# Side-chain replacements in a minibinder against a Wzt C-terminal domain protein

The target is a Wzt C-terminal domain-containing protein from unclassified Candidatus Melainabacteria.

Target sequence: MVSPSLLPRHNIGAICSQVSFDKVTHAVHLLNIQNVFQTPTLPATLSQFVVANQWTNAQGNFLQQLEIYTPSGQLLAERKNQFTITSSPPISCHWCIDSFSMMLTLRETGVYFVTISIGRLEGPMESVCNIPFECRLVPVQSAG

Starting binder sequence: MEEKLIANLTIDEAIEYLKKLKEEYPDDKEAQMDANTPIAYYEAGMADYYPGNLFPVSFEDGTELTLKYKDGRIEIYER

In silico complex, binder last:
């Protein structure tokens, strides 16, 4: 039995280039899931960077906080989402989709973190997931 | 909270409206970030994902737009 007063379970978190919904199958597609971004130079602005999070197994009104931290620990970006989960047999769920496409400029190599937190609208936030991604410099061939 | 309806668009028109908005306000980071999210949902075919799906777009000057899905179209309100 699922208590509707509890926080939702974080079921899926992914960094992808795009999300699509198939109206026939009702499937949500996460396209080009990746955790390593290669660039010949810094700074580099990522052209496609979408974070998708699926929340399940609860009922009510919630607040998702998404934060992106640099390897040096600086806050690079953040978004808040208010959402509602209603009961739906056999499972209730909600997808939060946050696009940072053309908005996320990487200035360091190393491992970044997308930090996901959840809370009730007037309650404390609880960190539930860290999604790492890496920025790598790759050598550029002079005659390329 | 008084809102004024300023546009009633198809899903495709709303996507183009938001993309044009991003081009017209390249230095308004708040509006840029806010516009990215509804574009992602609309391009995903999820404009009607759940009832009352609302997207605010806040400008640095305090103006706010609200995009609401209704009956296959996007209504845009200004406050």
């Amino acid at each position: 039995m699922v208590s509707p007063s509890l926080l939702p379970r974080h079921n899926i978190g992914a960094i992808c280039s795009q999300v699509s919904f198939d109206k026939v199958t009702h499937a949500v597609h996460l396209l080009n899931i990746q955790n390593v971004f290669q660039t010949p130079t810094l700074p580099a602005t990522l052209s496609q960077f979408v974070v998708a999070n699926q929340w399940t197994n609860a009922q009510g009104n919630f607040l998702q906080q998404l934060e992106i931290y640099t390897p040096s620990g600086q806050l690079l970006a953040e978004r808040k989402n208010q959402f509602t989960i209603t009961s739906s047999p056999p499972i209730s769920c909600h997808w939060c989709i946050d696009s940072f496409s053309m908005m996320l400029t990487l200035r360091e190599t190393g491992v970044y973190f997308v930090t996901i937190s959840i809370g009730r609208l007037e309650g404390p936030m609880e960190s539930v997931c860290n999604i790492p991604f890496e920025c790598r410099l790759v050598p550029v061939q002079s005659a390329g | 909270m008084e809102e004024k309806l300023i546009a009633n668009l198809t899903i495709d028109e709303a996507i183009e409206y938001l993309k044009k908005l991003k081009e017209e306000y390249p230095d308004d980071k708040e509006a840029q970030m806010d516009a990215n999210t509804p574009i992602a949902y609309y391009e995903a075919g999820m404009a009607d994902y759940y009832p009352g799906n609302l997207f605010p777009v806040s400008f640095e000057d305090g103006t706010e737009l609200t995009l609401k899905y209704k009956d296959g179209r996007i209504e845009i309100y200004e406050r």

All structures and outcomes here are computed predictions, plausible but untested by measurement.

1. Y41→P replaces a tyrosine in the binder's second helix that hydrogen-bonds to the target backbone at W95 and I97 and rests against I97. For Y41→P, predicted binding is lower. No reliable bound arrangement emerges. Proline cannot make those bonds and probably distorts the helix.

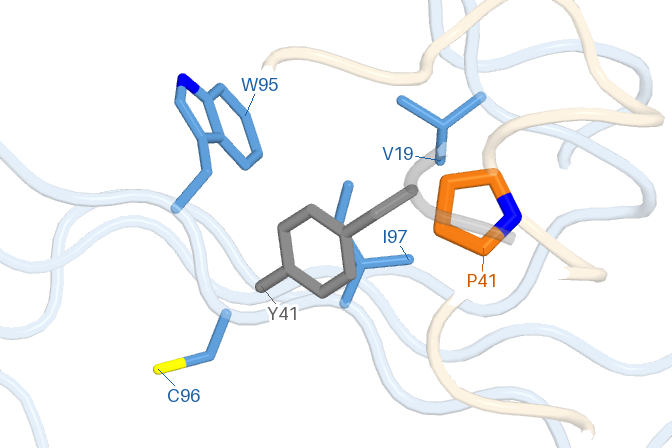
Y41→P overlaid on the earlier pose near target W95 and I97, with the old side chain gray, the new one orange and target residues blue. The close-ups each come from a single predicted structure, whose polar contacts are dashed; some don't hold up in repeat predictions, and the text doesn't count them.

2. M33→K + T37→A + A44→Q + Y49→K alters helix 2 and the following loop. M33 lies against target R79, F100 and M103, T37 grazes the I97 strand, A44 meets target V19 and F21, and Y49 meets target H94 and W95. All told, this variant is predicted to bind more weakly. Its placement is uncertain; polar groups may suit these largely hydrophobic patches poorly.

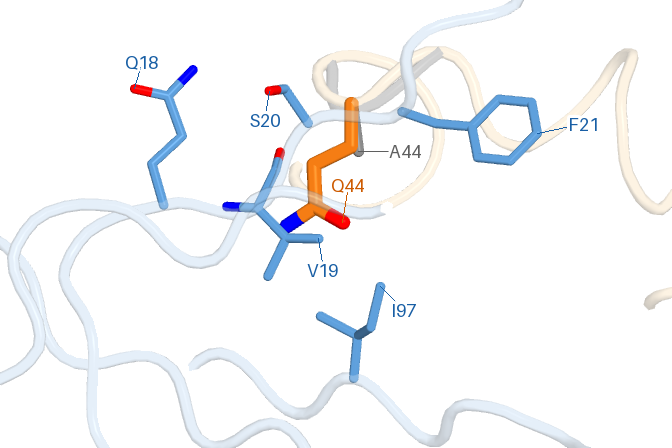
A44→Q overlaid on the earlier pose near target V19, F21 and I97.

3. A44→V + M46→F enlarges two residues where helix 2 ends. A44 touches target V19 and bonds backbone to backbone with F21, while M46 contacts target F21 and I97. Carrying both, the binder is predicted to bind far better than the starting design, and they are kept. V44 covers target V19, F21 and I97, and F46 reaches target F21, V28, W95 and I97. Binder M33 and T37 also gain contacts with target A77 and R79, respectively. The pair probably fills the hydrophobic strand surface more completely.

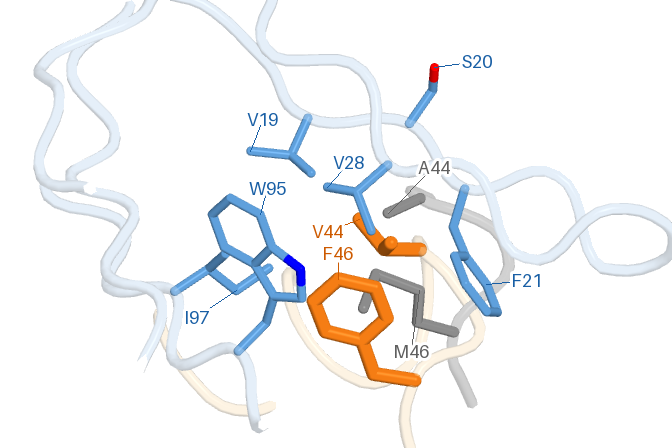
A44→V + M46→F beside target V19, F21, V28, W95 and I97.

4. M33→K + Y50→H changes the methionine against target A77, F100 and M103 and the loop tyrosine against target C93, H94 and W95. For this pair, computed binding is much lower. The binder has no dependable placement, perhaps because both patches lose nonpolar cover.

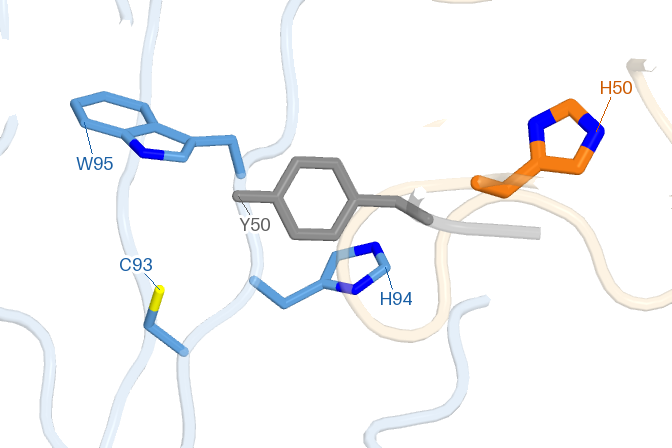
Y50→H overlaid on the earlier pose near target C93, H94 and W95.

5. K29→A + Y49→D + G52→A + L54→F mainly affects the loop. Helical K29 brushes target M103, Y49 now rests on target F21 and H26, G52 skims target Q82 to T84, and L54 pairs its backbone with target Q82. Overall, the variant is expected to bind much more weakly. The complex is unresolved, though trading an aromatic ring for a charge beside target F21 is a plausible cost.

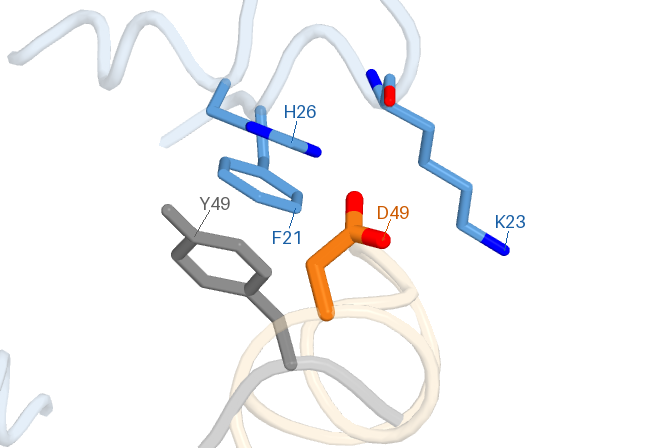
Y49→D overlaid on the earlier pose near target F21, K23 and H26.

6. N53→Q lengthens a loop amide that hydrogen-bonds to target H94. With N53→Q, the binder is predicted to bind better than the best design so far, and the replacement stays. Q53 bonds to both target N81 and H94, apparently helped by its extra methylene. Binder Y41 regains its bond to the target W95 backbone, although T37 loses its bond to target R79 and V44 its contact with target I97.

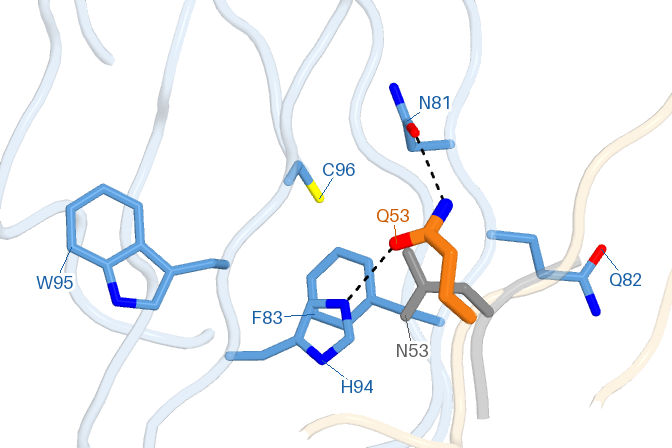
N53→Q beside target N81 and H94.

7. A40→I enlarges a helix 2 residue that only grazes target I97 and S99. For A40→I, modelled binding is lower. Isoleucine remains just as peripheral, and binder M33 gains contact with target R79, so the contacts do not explain the decline.

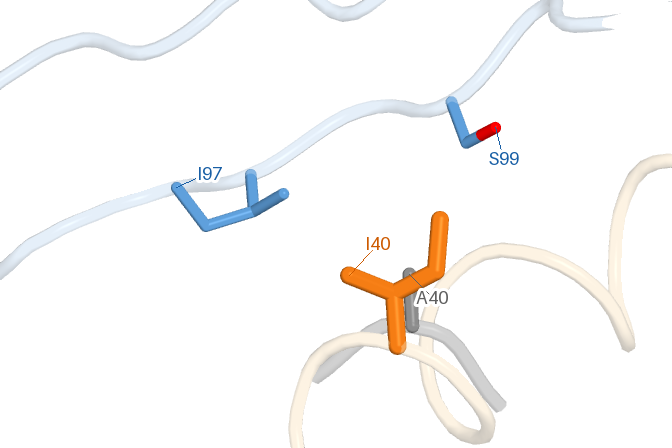
A40→I beside target I97 and S99.

8. M33→V + E64→K shortens the side chain on target F100 and M103 and reverses a strand 3 charge with no lasting target contact. All told, predicted binding is much weaker. No convincing complex forms; valine's shorter reach or weaker helix preference may contribute.

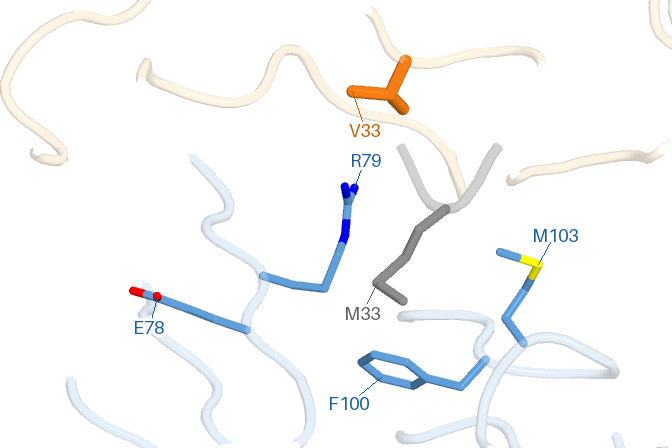
M33→V overlaid on the earlier pose near target R79, F100 and M103.

9. In F46→M + G52→K + Q53→E + Y69→L, the original F46 covers target F21, V28 and W95, G52 pairs with the target T84 backbone, and Q53 bonds to target N81 and H94. Y69, in strand 3, makes no steady contact. Carrying these, the binder is expected to bind far worse. M46 reaches target I97 but misses V28, K52 takes over target N81 and H94, and E53 merely brushes target T84. Binder Y41 also loses its bond to the target backbone. Disrupted hydrogen bonding and thinner packing probably share the blame.

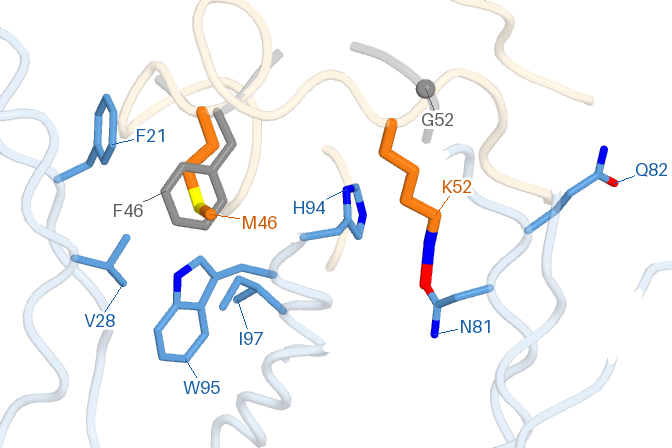
F46→M and G52→K with target F21, V28, N81, H94 and W95.

10. T37→Y + G52→Y replaces a helical threonine that touches target D98 and bonds to the S99 backbone, and the glycine paired with target T84. For this pair, predicted binding is far lower. The pose is uncertain, and two large rings may crowd places where the chains approach closely.

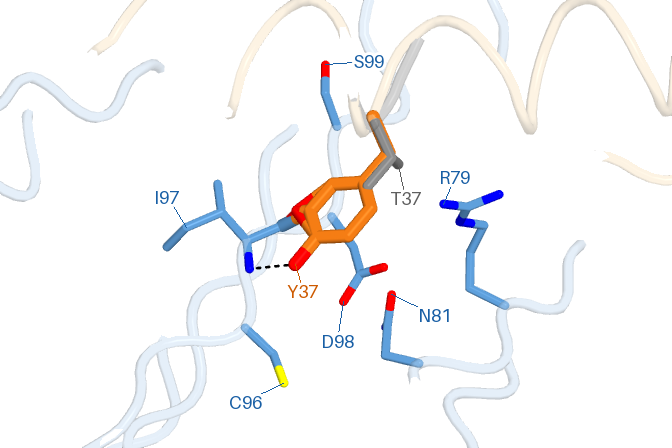
T37→Y beside target R79, D98 and S99.

11. N36→H + G45→M + F46→L + L54→K spans helix and loop. N36 touches target S99 and bonds to the S101 backbone, G45 grazes target F21, F46 covers target F21, V28 and W95, and L54 pairs with target Q82. Altogether, the variant is computed to bind much more weakly. Without a trustworthy complex, losing the binder's F46 ring is only one candidate cause.

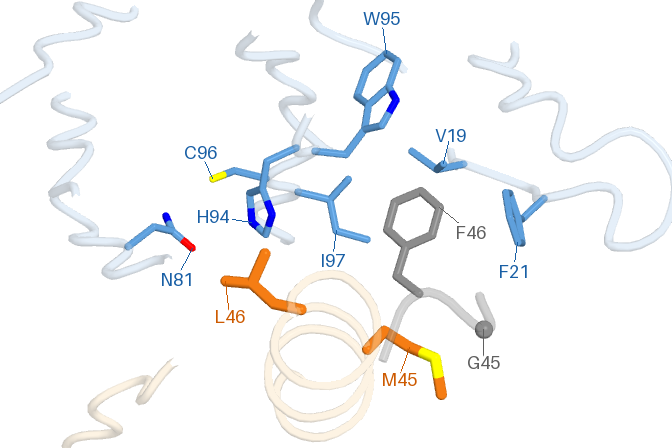
F46→L and G45→M overlaid on the earlier pose near target V19, F21, W95 and I97.

12. D34→E + T37→E + G45→K + Y49→F alters the helix's salt bridge to target R79, its contact with target D98 and S99, a glycine skimming target F21, and the ring on target F21 and H26. Carrying these, the binder is predicted to bind far worse. Its new contacts cannot be trusted, but E37 might repel target D98.

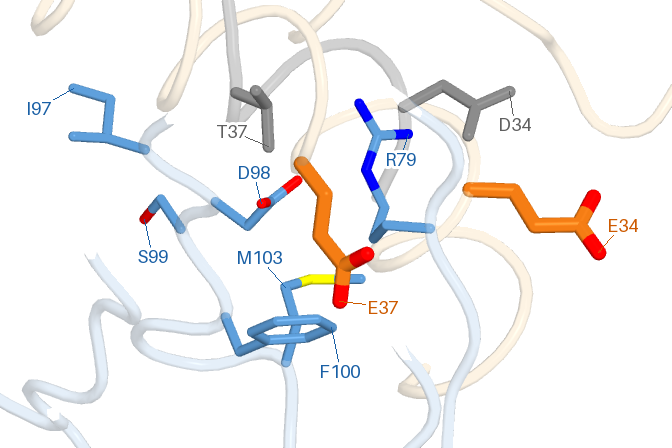
T37→E and D34→E overlaid on the earlier pose near target R79, D98 and S99.

13. M33→R + Y41→R exchanges the methionine on target F100 and M103 and the tyrosine that bonds to target W95 and leans on I97. For these arginines, expected binding is much lower. No settled pose appears. Both bring charge to hydrophobic surfaces, and R33 would also lie near target R79.

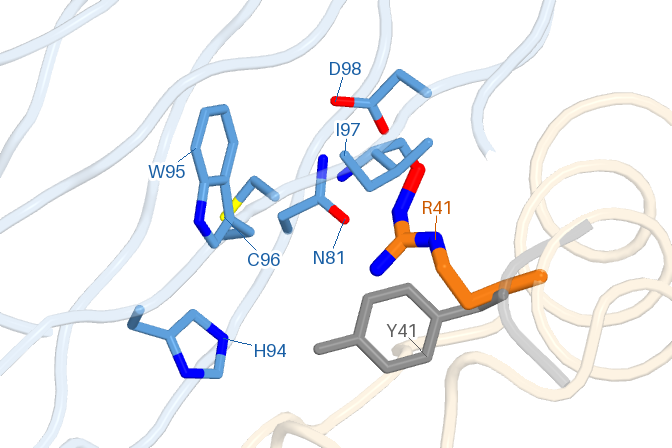
Y41→R beside target H94, W95 and I97.

14. M33→V alone shortens the residue against target F100 and M103. All told, this variant is predicted to bind much more weakly. V33 keeps both contacts and adds target R79, but binder Y41 loses its bond to target W95. Local packing does not explain the drop; a subtle shift of the helix might.

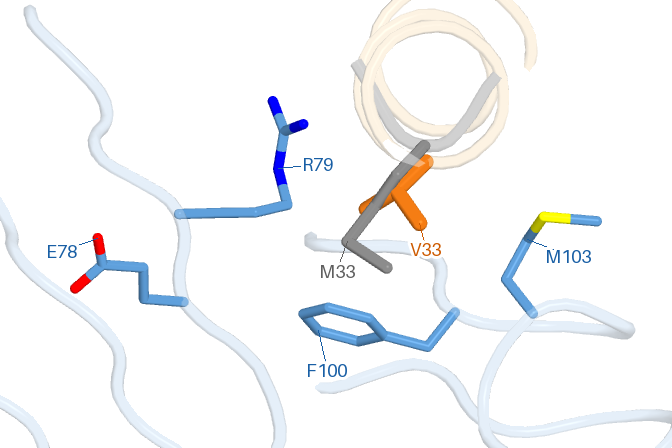
M33→V beside target R79, F100 and M103.

15. Y41→W enlarges the ring that rests on target I97 and bonds to the W95 backbone. With tryptophan, the binder is modelled to bind far worse. W41 contacts target H94, W95 and I97 but makes no hydrogen bond, suggesting that extra surface cannot substitute for tyrosine's hydroxyl.

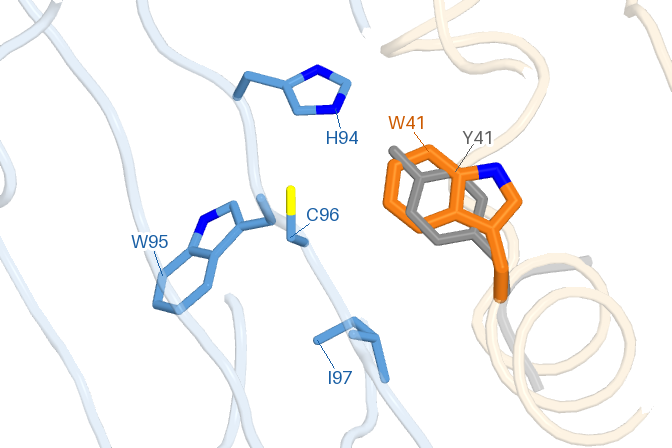
Y41→W beside target H94, W95 and I97.

16. M33→V + P38→A + A40→I + P56→V changes helix 2 and strand 2. M33 lies on target F100 and M103, A40 grazes target I97 and S99, and neither proline makes steady contact. For this combination, predicted binding is higher, and all four are kept. V33 contacts target R79, F100 and M103, A38 stays off the interface, I40 remains marginal, and V56 brushes target R79; binder V44 loses target V19. Since M33→V and A40→I each hurt alone, removing the prolines may let the scaffold accommodate them, though no variant isolates this.

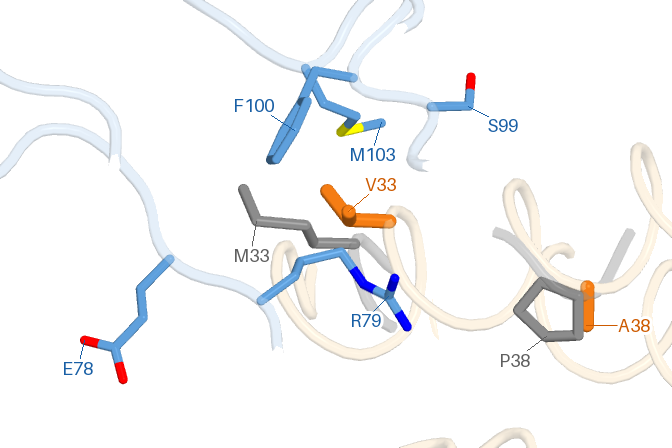
M33→V and P38→A with target R79, S99, F100 and M103.

17. I40→A + F46→M + Q53→N + R73→K restores three starting residues and changes a noncontacting one in strand 4. I40 skims target I97 and S99, F46 covers target V19, F21, V28, W95 and I97, and Q53 bridges target N81 and H94. Overall, the variant is expected to bind much more weakly. M46 misses target V19 and V28, N53 misses target N81, and binder Y41 loses its bond to target W95. These losses probably outweigh V44's renewed contact with target F21.

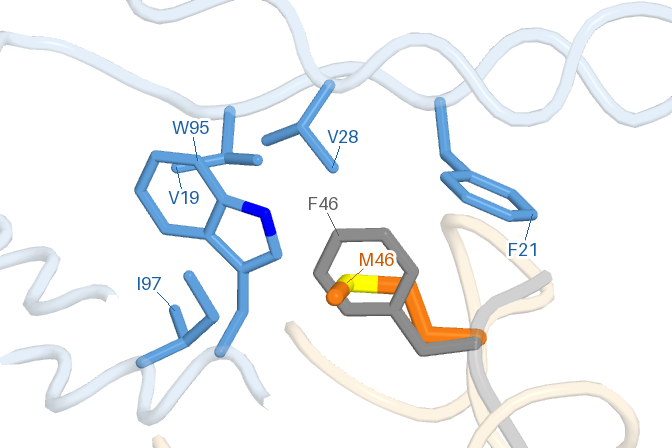
F46→M beside target V19, F21, V28, W95 and I97.

18. In K29→M + V33→I + D48→G + Y49→L, the original K29 brushes target M103, V33 meets target R79, F100 and M103, and loop residue D48 has no steady partner. Y49 lies on target F21 and H26, hydrogen-bonding to the latter. Carrying these, the binder is predicted to bind far worse. Its position is unresolved; leucine cannot make that bond, and glycine may loosen the loop.

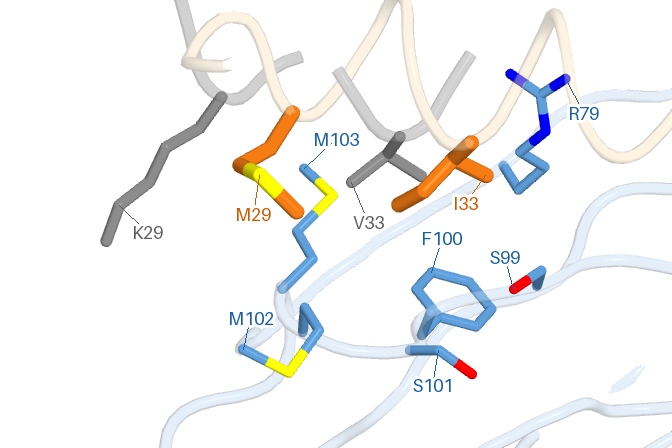
V33→I and K29→M overlaid on the earlier pose near target R79, F100 and M103.

19. D34→E lengthens the helical acid that forms a salt bridge with target R79. For D34→E, computed binding is lower. E34 keeps the bridge and lies against the arginine, while binder V33 loses contact with it. The longer acid may disturb its neighbour's packing.

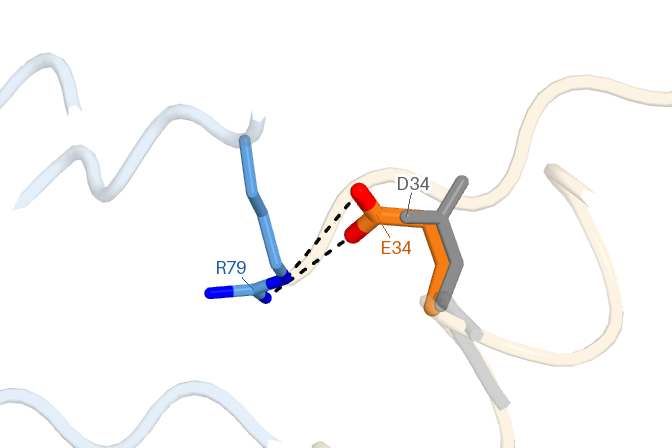
D34→E beside target R79.

The best design overall is variant 16, carrying M33→V + P38→A + A40→I + A44→V + M46→F + N53→Q + P56→V. It is predicted to bind far better than the start, with a confidently modelled interface.

Final sequence: MEEKLIANLTIDEAIEYLKKLKEEYPDDKEAQVDANTAIIYYEVGFADYYPGQLFVVSFEDGTELTLKYKDGRIEIYER

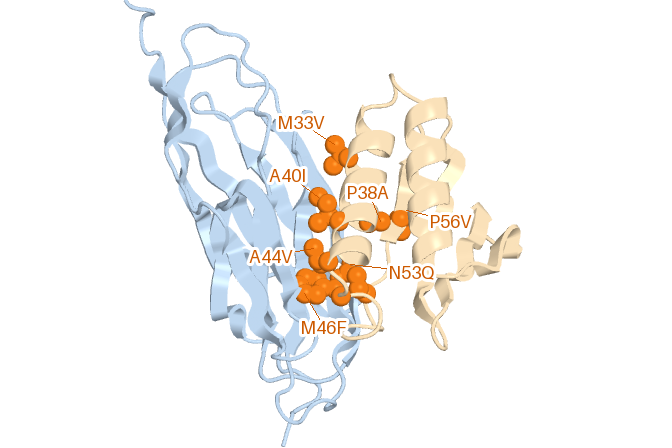
The final complex, with the target pale blue, the binder pale orange and side chains that differ from the start as orange spheres.

The predictions favor hydrophobic cover over the target's strands, edged with well-placed hydrogen bonds. Phenylalanine at binder position 46, introduced alongside V44, spans target V19, F21, V28, W95 and I97. Position 41 favors tyrosine for its bond to the target W95 backbone, 53 glutamine to reach target N81 and H94, and 34 the shorter acid, aspartate, against target R79. Position 33 suits a nonpolar residue on target F100 and M103, with valine favored only alongside the changes at 38, 40 and 56.

Evidence from combined replacements also supports keeping the binder's aromatic Y49 and Y50, its small T37, and the backbone pairing of G52 and L54 with target T84 and Q82. The predictions disfavor charge on the hydrophobic patches, bulk at binder positions 37 and 52, and exchanging a hydrogen bond for a larger ring at 41.